The binder covers a surface of a PPOX class F420-dependent enzyme from Actinomycetes where a partly hydrophobic helix lies beside several strands and arginine-bearing loops. Nothing here was measured: all structures and outcomes come from computer predictions.

Target: MNALAHERYVLFTTFKKNGQPVSSPVWIAGLPEGNLGFTTEAGSWKVKRLKRNDAAALQPCNSRGKVLPGSEPTPATAYVAYPGSPDFAAVTEAIGGKYGFQFTAIRAGQELLRRIQRRPAEQCVVVVSTEEPAAG

Starting binder: SEKKKVAKKIVKLLSDYLKNGNKSNEDDIVDEIEKILKKYNLDPEDYSLILFVLLFKFGEKLKKIILRLVDFVEKKFPGYDLFSLFYSDKSKD

In silico complex, binder last:
């Protein structure tokens, strides 16, 4: 199991076309094959960046994105998966198992809020590998 | 936990507000709840959980008050998205 799977939050970084990093904290969970995953909104810019460039990085952080002192960013690659895929089910289950009741309550609350605010939102997942791609 | 104490305080305030036939005006109860939320240094995820508990318990009866509290939390944490739990990625390429 990847050691980052034990962190409550990780700072997830994607990159603009010009190479500038953009970071936000995410929940994170380990997957059976040693990859990591988290849930996000399909319309987010991190999803759009990953469709063009699968380069990413992870670093332990607090809920506000302040990195853990002494930690270093871990290079990664990532891809997006949508509802109906095995990856979506696996990541959703892993996040639900790790965060338990909080995840269940948040999903229920998000559905109520979507109804009240008429806010369209589609969930997806991001699958993250910390192994170096094709280092040769 | 601290978030449980905050949730219990707010649930009691809203329950009392309903029992008293809304004799306090809406602005006063919102202001009181915002003071409670400001007093405690909770994580953005904890504020989201509190709001979802309130939506579950009172959403049909007090939806205007709860939506005002949603606005408060979103203003306190610019870029925070309740559907993402964390800061929304609003940087455009």
């Amino acid at each position: 199991m990847n050691a980052l799977a034990h962190e409550r939050y990780v700072l997830f970084t994607t990159f603009k076309k010009n190479g500038q990093p953009v970071s936000s904290p995410v929940w994170i969970a380990g997957l059976p094959e040693g990859n990591l995953g988290f849930t996000t909104e399909a319309g987010s810019w991190k999803v759009k960046r990953l469709k063009r460039n699968d380069a990413a990085a992870l670093q332990p952080c607090n809920s506000r994105g302040k990195v853990l002192p002494g930690s270093e960013p871990t290079p990664a690659t990532a891809y997006v998966a949508y509802p109906g895929s095995p990856d979506f089910a696996a990541v959703t289950e892993a996040i639900g198992g790790k965060y338990g009741f909080q995840f269940t309550a948040i999903r229920a609350g998000q559905e109520l809020l979507r109804r009240i605010q008429r806010r369209p939102a589609e969930q997806c997942v991001v699958v993250v590998s910390t192994e170096e791609p094709a280092a040769g | 936990s601290e978030k449980k104490k905050v949730a219990k305080k707010i649930v009691k305030l809203l329950s009392d507000y309903l029992k008293n036939g809304n004799k306090s005006n809406e602005d006063d109860i919102v202001d009181e709840i915002e003071k409670i939320l400001k007093k405690y240094n909770l994580d953005p995820e904890d504020y989201s959980l509190i709001l979802f508990v309130l939506l579950f318990k009172f959403g049909e009866k007090l939806k205007k008050i709860i939506l005002r509290l949603v606005d408060f939390v979103e203003k306190k944490f610019p870029g925070y998205d309740l559907f993402s739990l964390f800061y929304s990625d609003k940087s455009k390429d």

Each step swaps residues in the parent, the best design so far. The starting binder has no reliably placed pose.

## Step 1: K3A

The swap trims a lysine in the binder's first helix, with no known contacts. Computed binding stays about level, and the parent is kept. The alanine finds no consistent partner on the target.

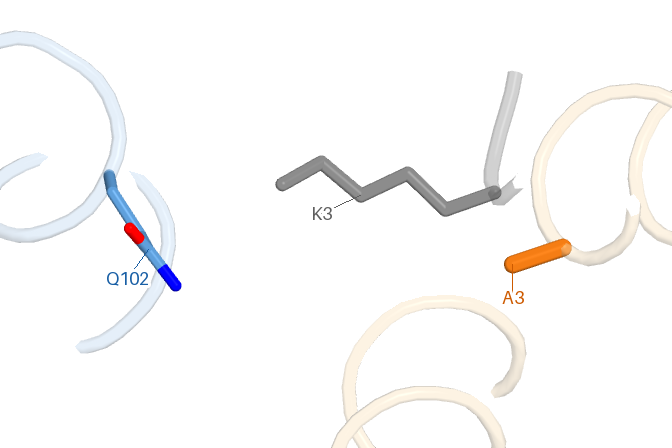
K3A near target Q102, with the old side chain gray, the new one orange and the target blue. Throughout, dashed lines are the polar contacts of just the one model drawn; some don't hold up in repeat predictions, and the text doesn't count them.

## Step 2: L67W/D89I/K92V

These swaps enlarge a leucine in the binder's fourth helix and make two charged tail residues hydrophobic, all without known contacts. Computed binding goes down. The pose remains uncertain, so there is no structural explanation.

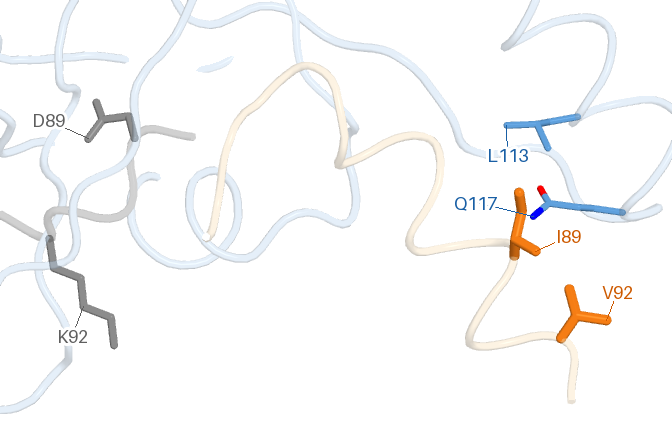
D89I/K92V near target L113 and Q117, with the old binder overlaid on the new pose.

## Step 3: L49R/F56T/L82V

Two hydrophobic residues in the binder's third helix turn polar and a loop leucine shrinks; their contacts are still undefined. The combination is predicted to impair binding. Again no dependable pose emerges, and no single swap can be blamed.

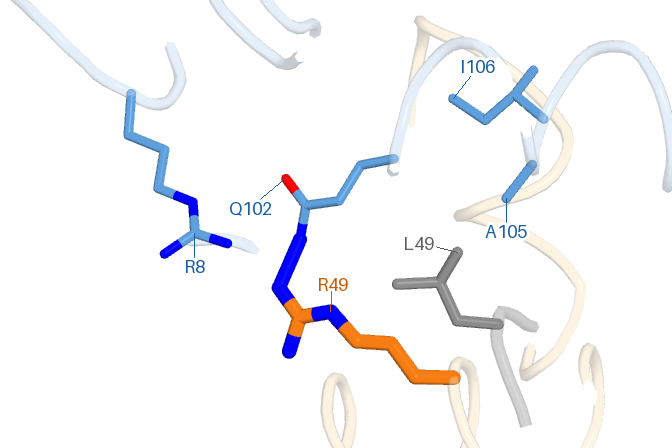
L49R with target R8, Q102, A105 and I106.

## Step 4: F86M

A flexible methionine replaces a binder loop phenylalanine with no established partner. Predicted binding is essentially unchanged, so the parent stays. The methionine rests against target P25 and V26, to no apparent benefit.

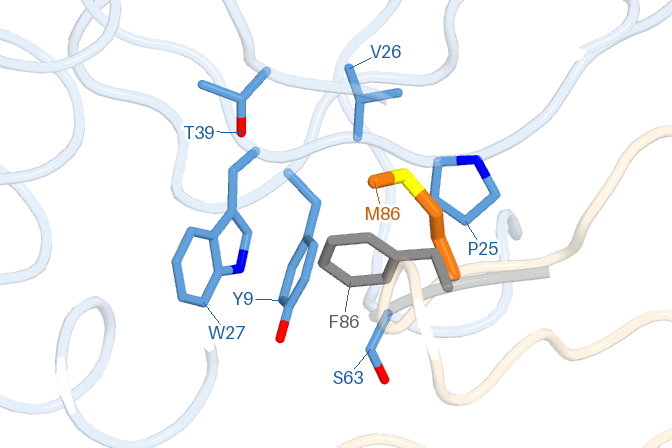
F86M with target P25, V26 and their neighbors.

## Step 5: S84G

This removes a serine side chain from the same loop, also without defined contacts. The swap is predicted to improve binding and gives a new parent. Binder G84 makes no lasting target contact, so the gain may be indirect: glycine allows backbone angles that could help the loop settle.

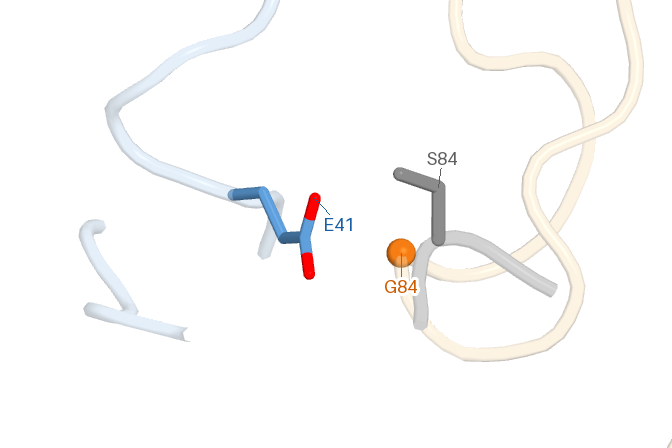
S84G near target E41.

## Step 6: L85F

Binder L85, a loop residue lying against target W27 and I106, becomes aromatic. The change is predicted to destabilize the complex. Phenylalanine keeps those partners and its loop gains contacts, but binder S48 loses target I106, while F52 and F56 lose target L112. In this parent, the ring may displace the third helix.

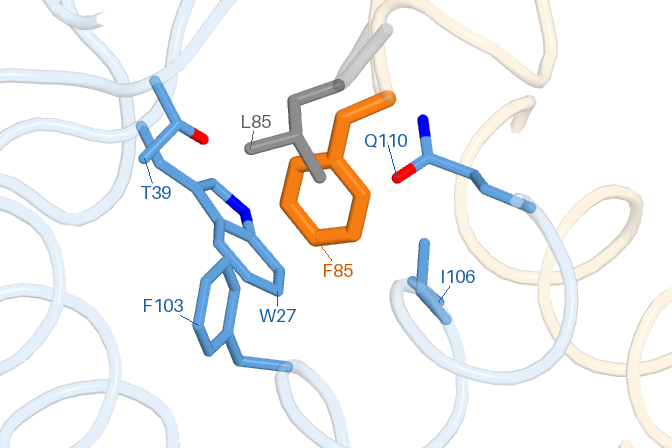
L85F with target W27, F103 and I106.

## Step 7: L49W

Tryptophan replaces binder L49, which touches target Q102 from the third helix. Computed binding drops. The tryptophan has no steady partner, and binder S48 and F52 lose target I106 and L112, respectively. The ring is probably too bulky for the helices to sit closely.

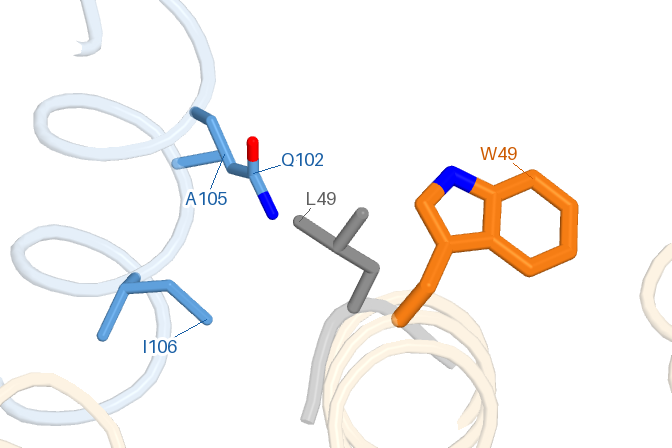
L49W with target Q102, A105 and I106.

## Step 8: L55Q

Binder L55, in the third helix, nestles against target G109, L112 and L113. Making it glutamine is predicted to impair binding. The same partners remain, which suggests a chemical mismatch: a polar amide gives up water here and gets little back from the nonpolar patch.

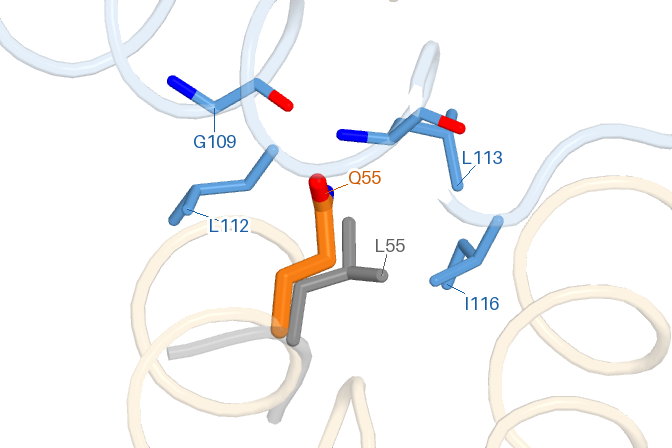
L55Q with target G109, L112, L113 and I116.

## Step 9: S91I

In the binder's tail, S91 hydrogen-bonds through its backbone to target R49. With isoleucine, computed binding goes up, and this becomes the parent. The bond survives and the side chain now covers target V22, plausibly anchoring the tail. Binder D89 also gains a backbone hydrogen bond with target W45.

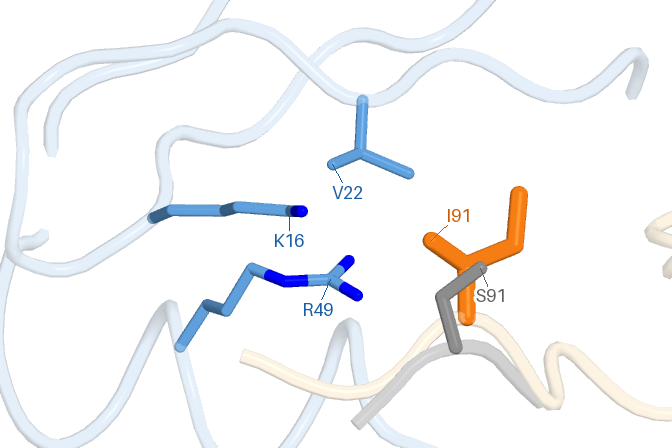
S91I with target K16, V22 and R49.

## Step 10: F56L

This swap shrinks binder F56, a third-helix residue touching target L112. It makes little difference to predicted binding and is not carried forward. Leucine reaches the same partner, so the contact apparently needs no ring.

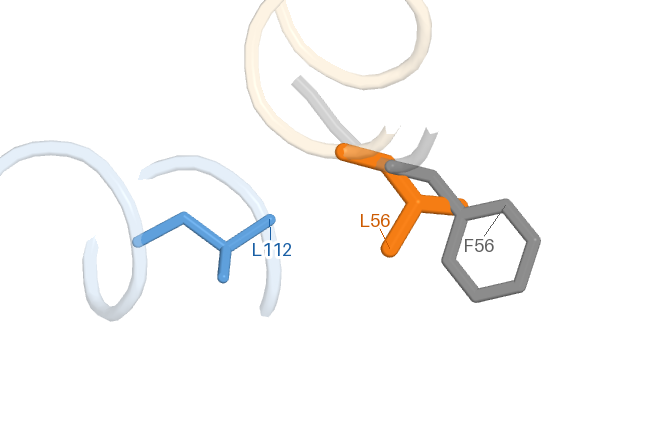
F56L beside target L112.

## Step 11: F52H

Histidine replaces binder F52, which spreads from the third helix across target A105, A108, G109 and L112. The swap is predicted to destabilize the complex. Histidine contacts target I106 instead, binder F56 moves onto A108 and G109, and binder S48 and L49 lose contacts. A smaller, polar ring likely fills this shallow hydrophobic site poorly.

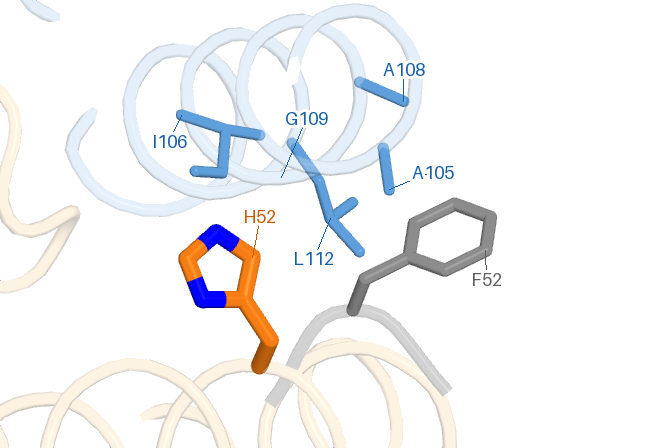
F52H with target A105, I106, A108, G109 and L112.

## Step 12: Y80H/F83G/L85Y

Three binder loop residues change. Y80 touches target P25, F83 covers W27 and I106, and L85 contacts I106, R107 and Q110. Together the swaps are predicted to stabilize the complex, making a new parent.

Binder H80 keeps P25 and hydrogen-bonds to the backbone of target S63. G83 retains only its backbone bond to target T39, while Y85 adds target F103 and Q123. Binder D81 now pairs backbones with P25. Removing the ring at 83 may make room for one at 85, unlike in step 6, but no swap is isolated.

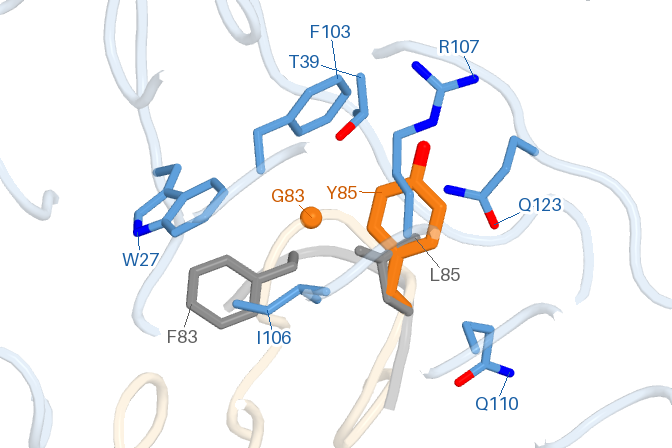
L85Y/F83G with target W27, T39, F103, I106 and Q110.

## Step 13: S48G/L49V/F86L

All three binder side chains shrink. In the third helix, S48 touches target I106 and L49 grazes A105 and I106; in the loop, F86 lies on I106, G109 and L113. Computed binding rises, and the trio is kept.

Binder V49 contacts target Q102 and A105, while G48 and L86 only brush the surface. Binder E45 gains target W27 and Q102. Less bulk may let the helix seat better, though the credit cannot be divided.

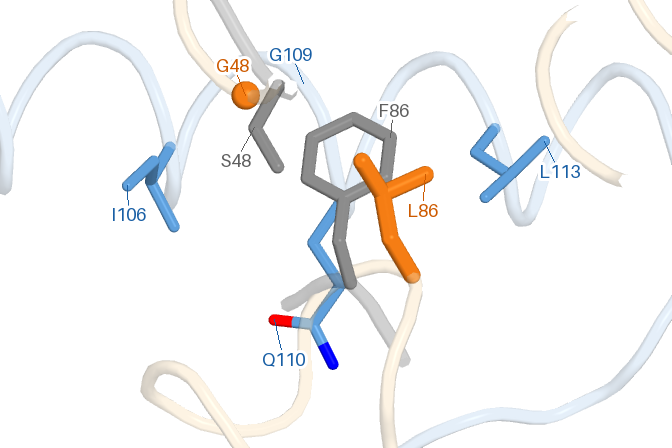
F86L/S48G with target I106, G109, Q110 and L113.

## Step 14: D43E

Binder D43, just before the third helix, is scarcely in contact with target Y9 and S63. Lengthening it is predicted to improve binding, and the swap joins the parent. Glutamate hydrogen-bonds to S63, probably helped by its extra reach. Elsewhere, the backbones of binder G84 and Y85 bond to target R114, and binder K76 is no longer close to the like-charged target R64.

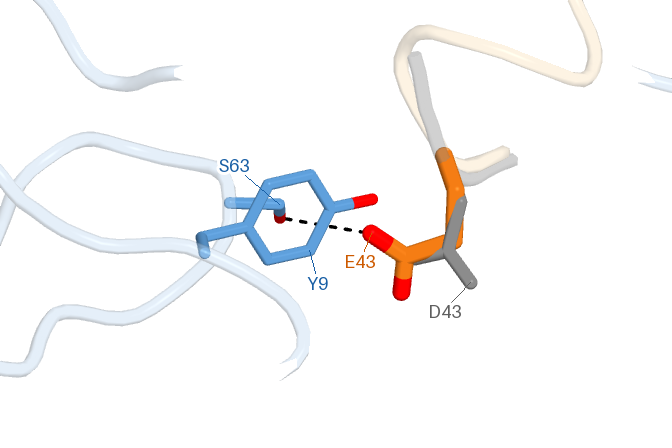
D43E with target Y9 and S63.

## Step 15: F77H/L82T/Y85H

Three binder loop residues become more polar. F77 rests on target R64, L82 on W27 and I106, and Y85 on I106, G109, Q110 and L113. Computed binding goes down.

Binder H77 hardly reaches R64, T82 trades I106 for target Y9, and H85 is left with a backbone bond to Q110. Lost hydrophobic coverage is the likely cost, although any of the swaps could be responsible.

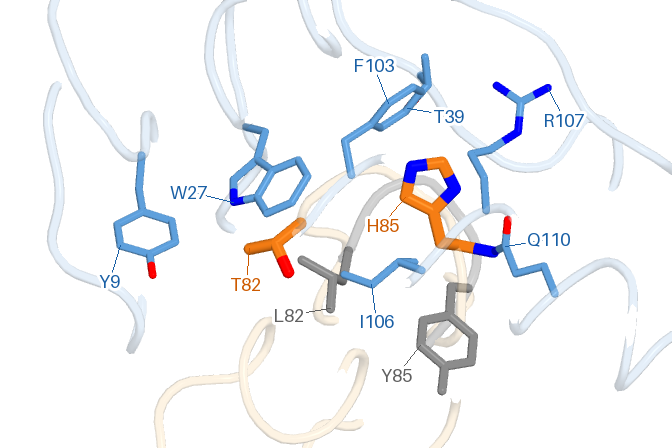
Y85H/L82T with target Y9, W27, I106 and Q110.

## Step 16: L67E

This puts a charge in the binder's fourth helix, where L67 leans on target I116. It is predicted to impair binding. Glutamate hydrogen-bonds to target Q117, but binder L55 loses I116 and L82 loses target I106. The polar bond apparently cannot repay the lost packing.

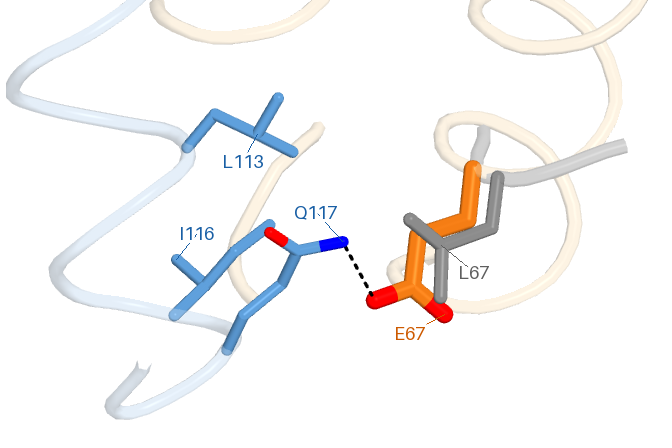
L67E with target L113, I116 and Q117.

## What this target wants

The best design comes from step 14 and carries D43E/S48G/L49V/Y80H/F83G/S84G/L85Y/F86L/S91I. Its predicted binding is far better than the starting binder's, with a confidently modelled interface.

Best binder: SEKKKVAKKIVKLLSDYLKNGNKSNEDDIVDEIEKILKKYNLEPEDYGVILFVLLFKFGEKLKKIILRLVDFVEKKFPGHDLGGYLYSDKIKD

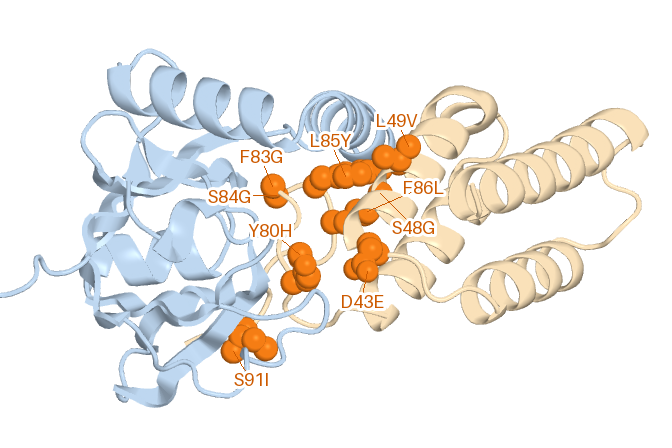
The whole complex, with the target pale blue, the binder pale orange and side chains that differ from the start as orange spheres.

The predictions favor hydrophobic side chains along the target helix from A105 to I116: phenylalanine at binder 52, leucine at 55 and 67, and either at 56. Binder L82 and Y85 cover target I106, while I91 covers target V22. Glycine is favored at binder 84. The smaller residues at 48, 49, 83 and 86, like H80 and Y85, are supported only in combination.

Around this core, the model favors polar partners. Binder E43 bonds to target S63, and binder 79–81 bond to the strand at target S24 and P25. Untested on their own, binder E45 forms a salt bridge with target R8, D81 with target K46, and D89 and D93 with target R49.

The predictions argue against polar residues at binder 52, 55 and 67, tryptophan at 49, and new contacts that come at the expense of the packing between helices.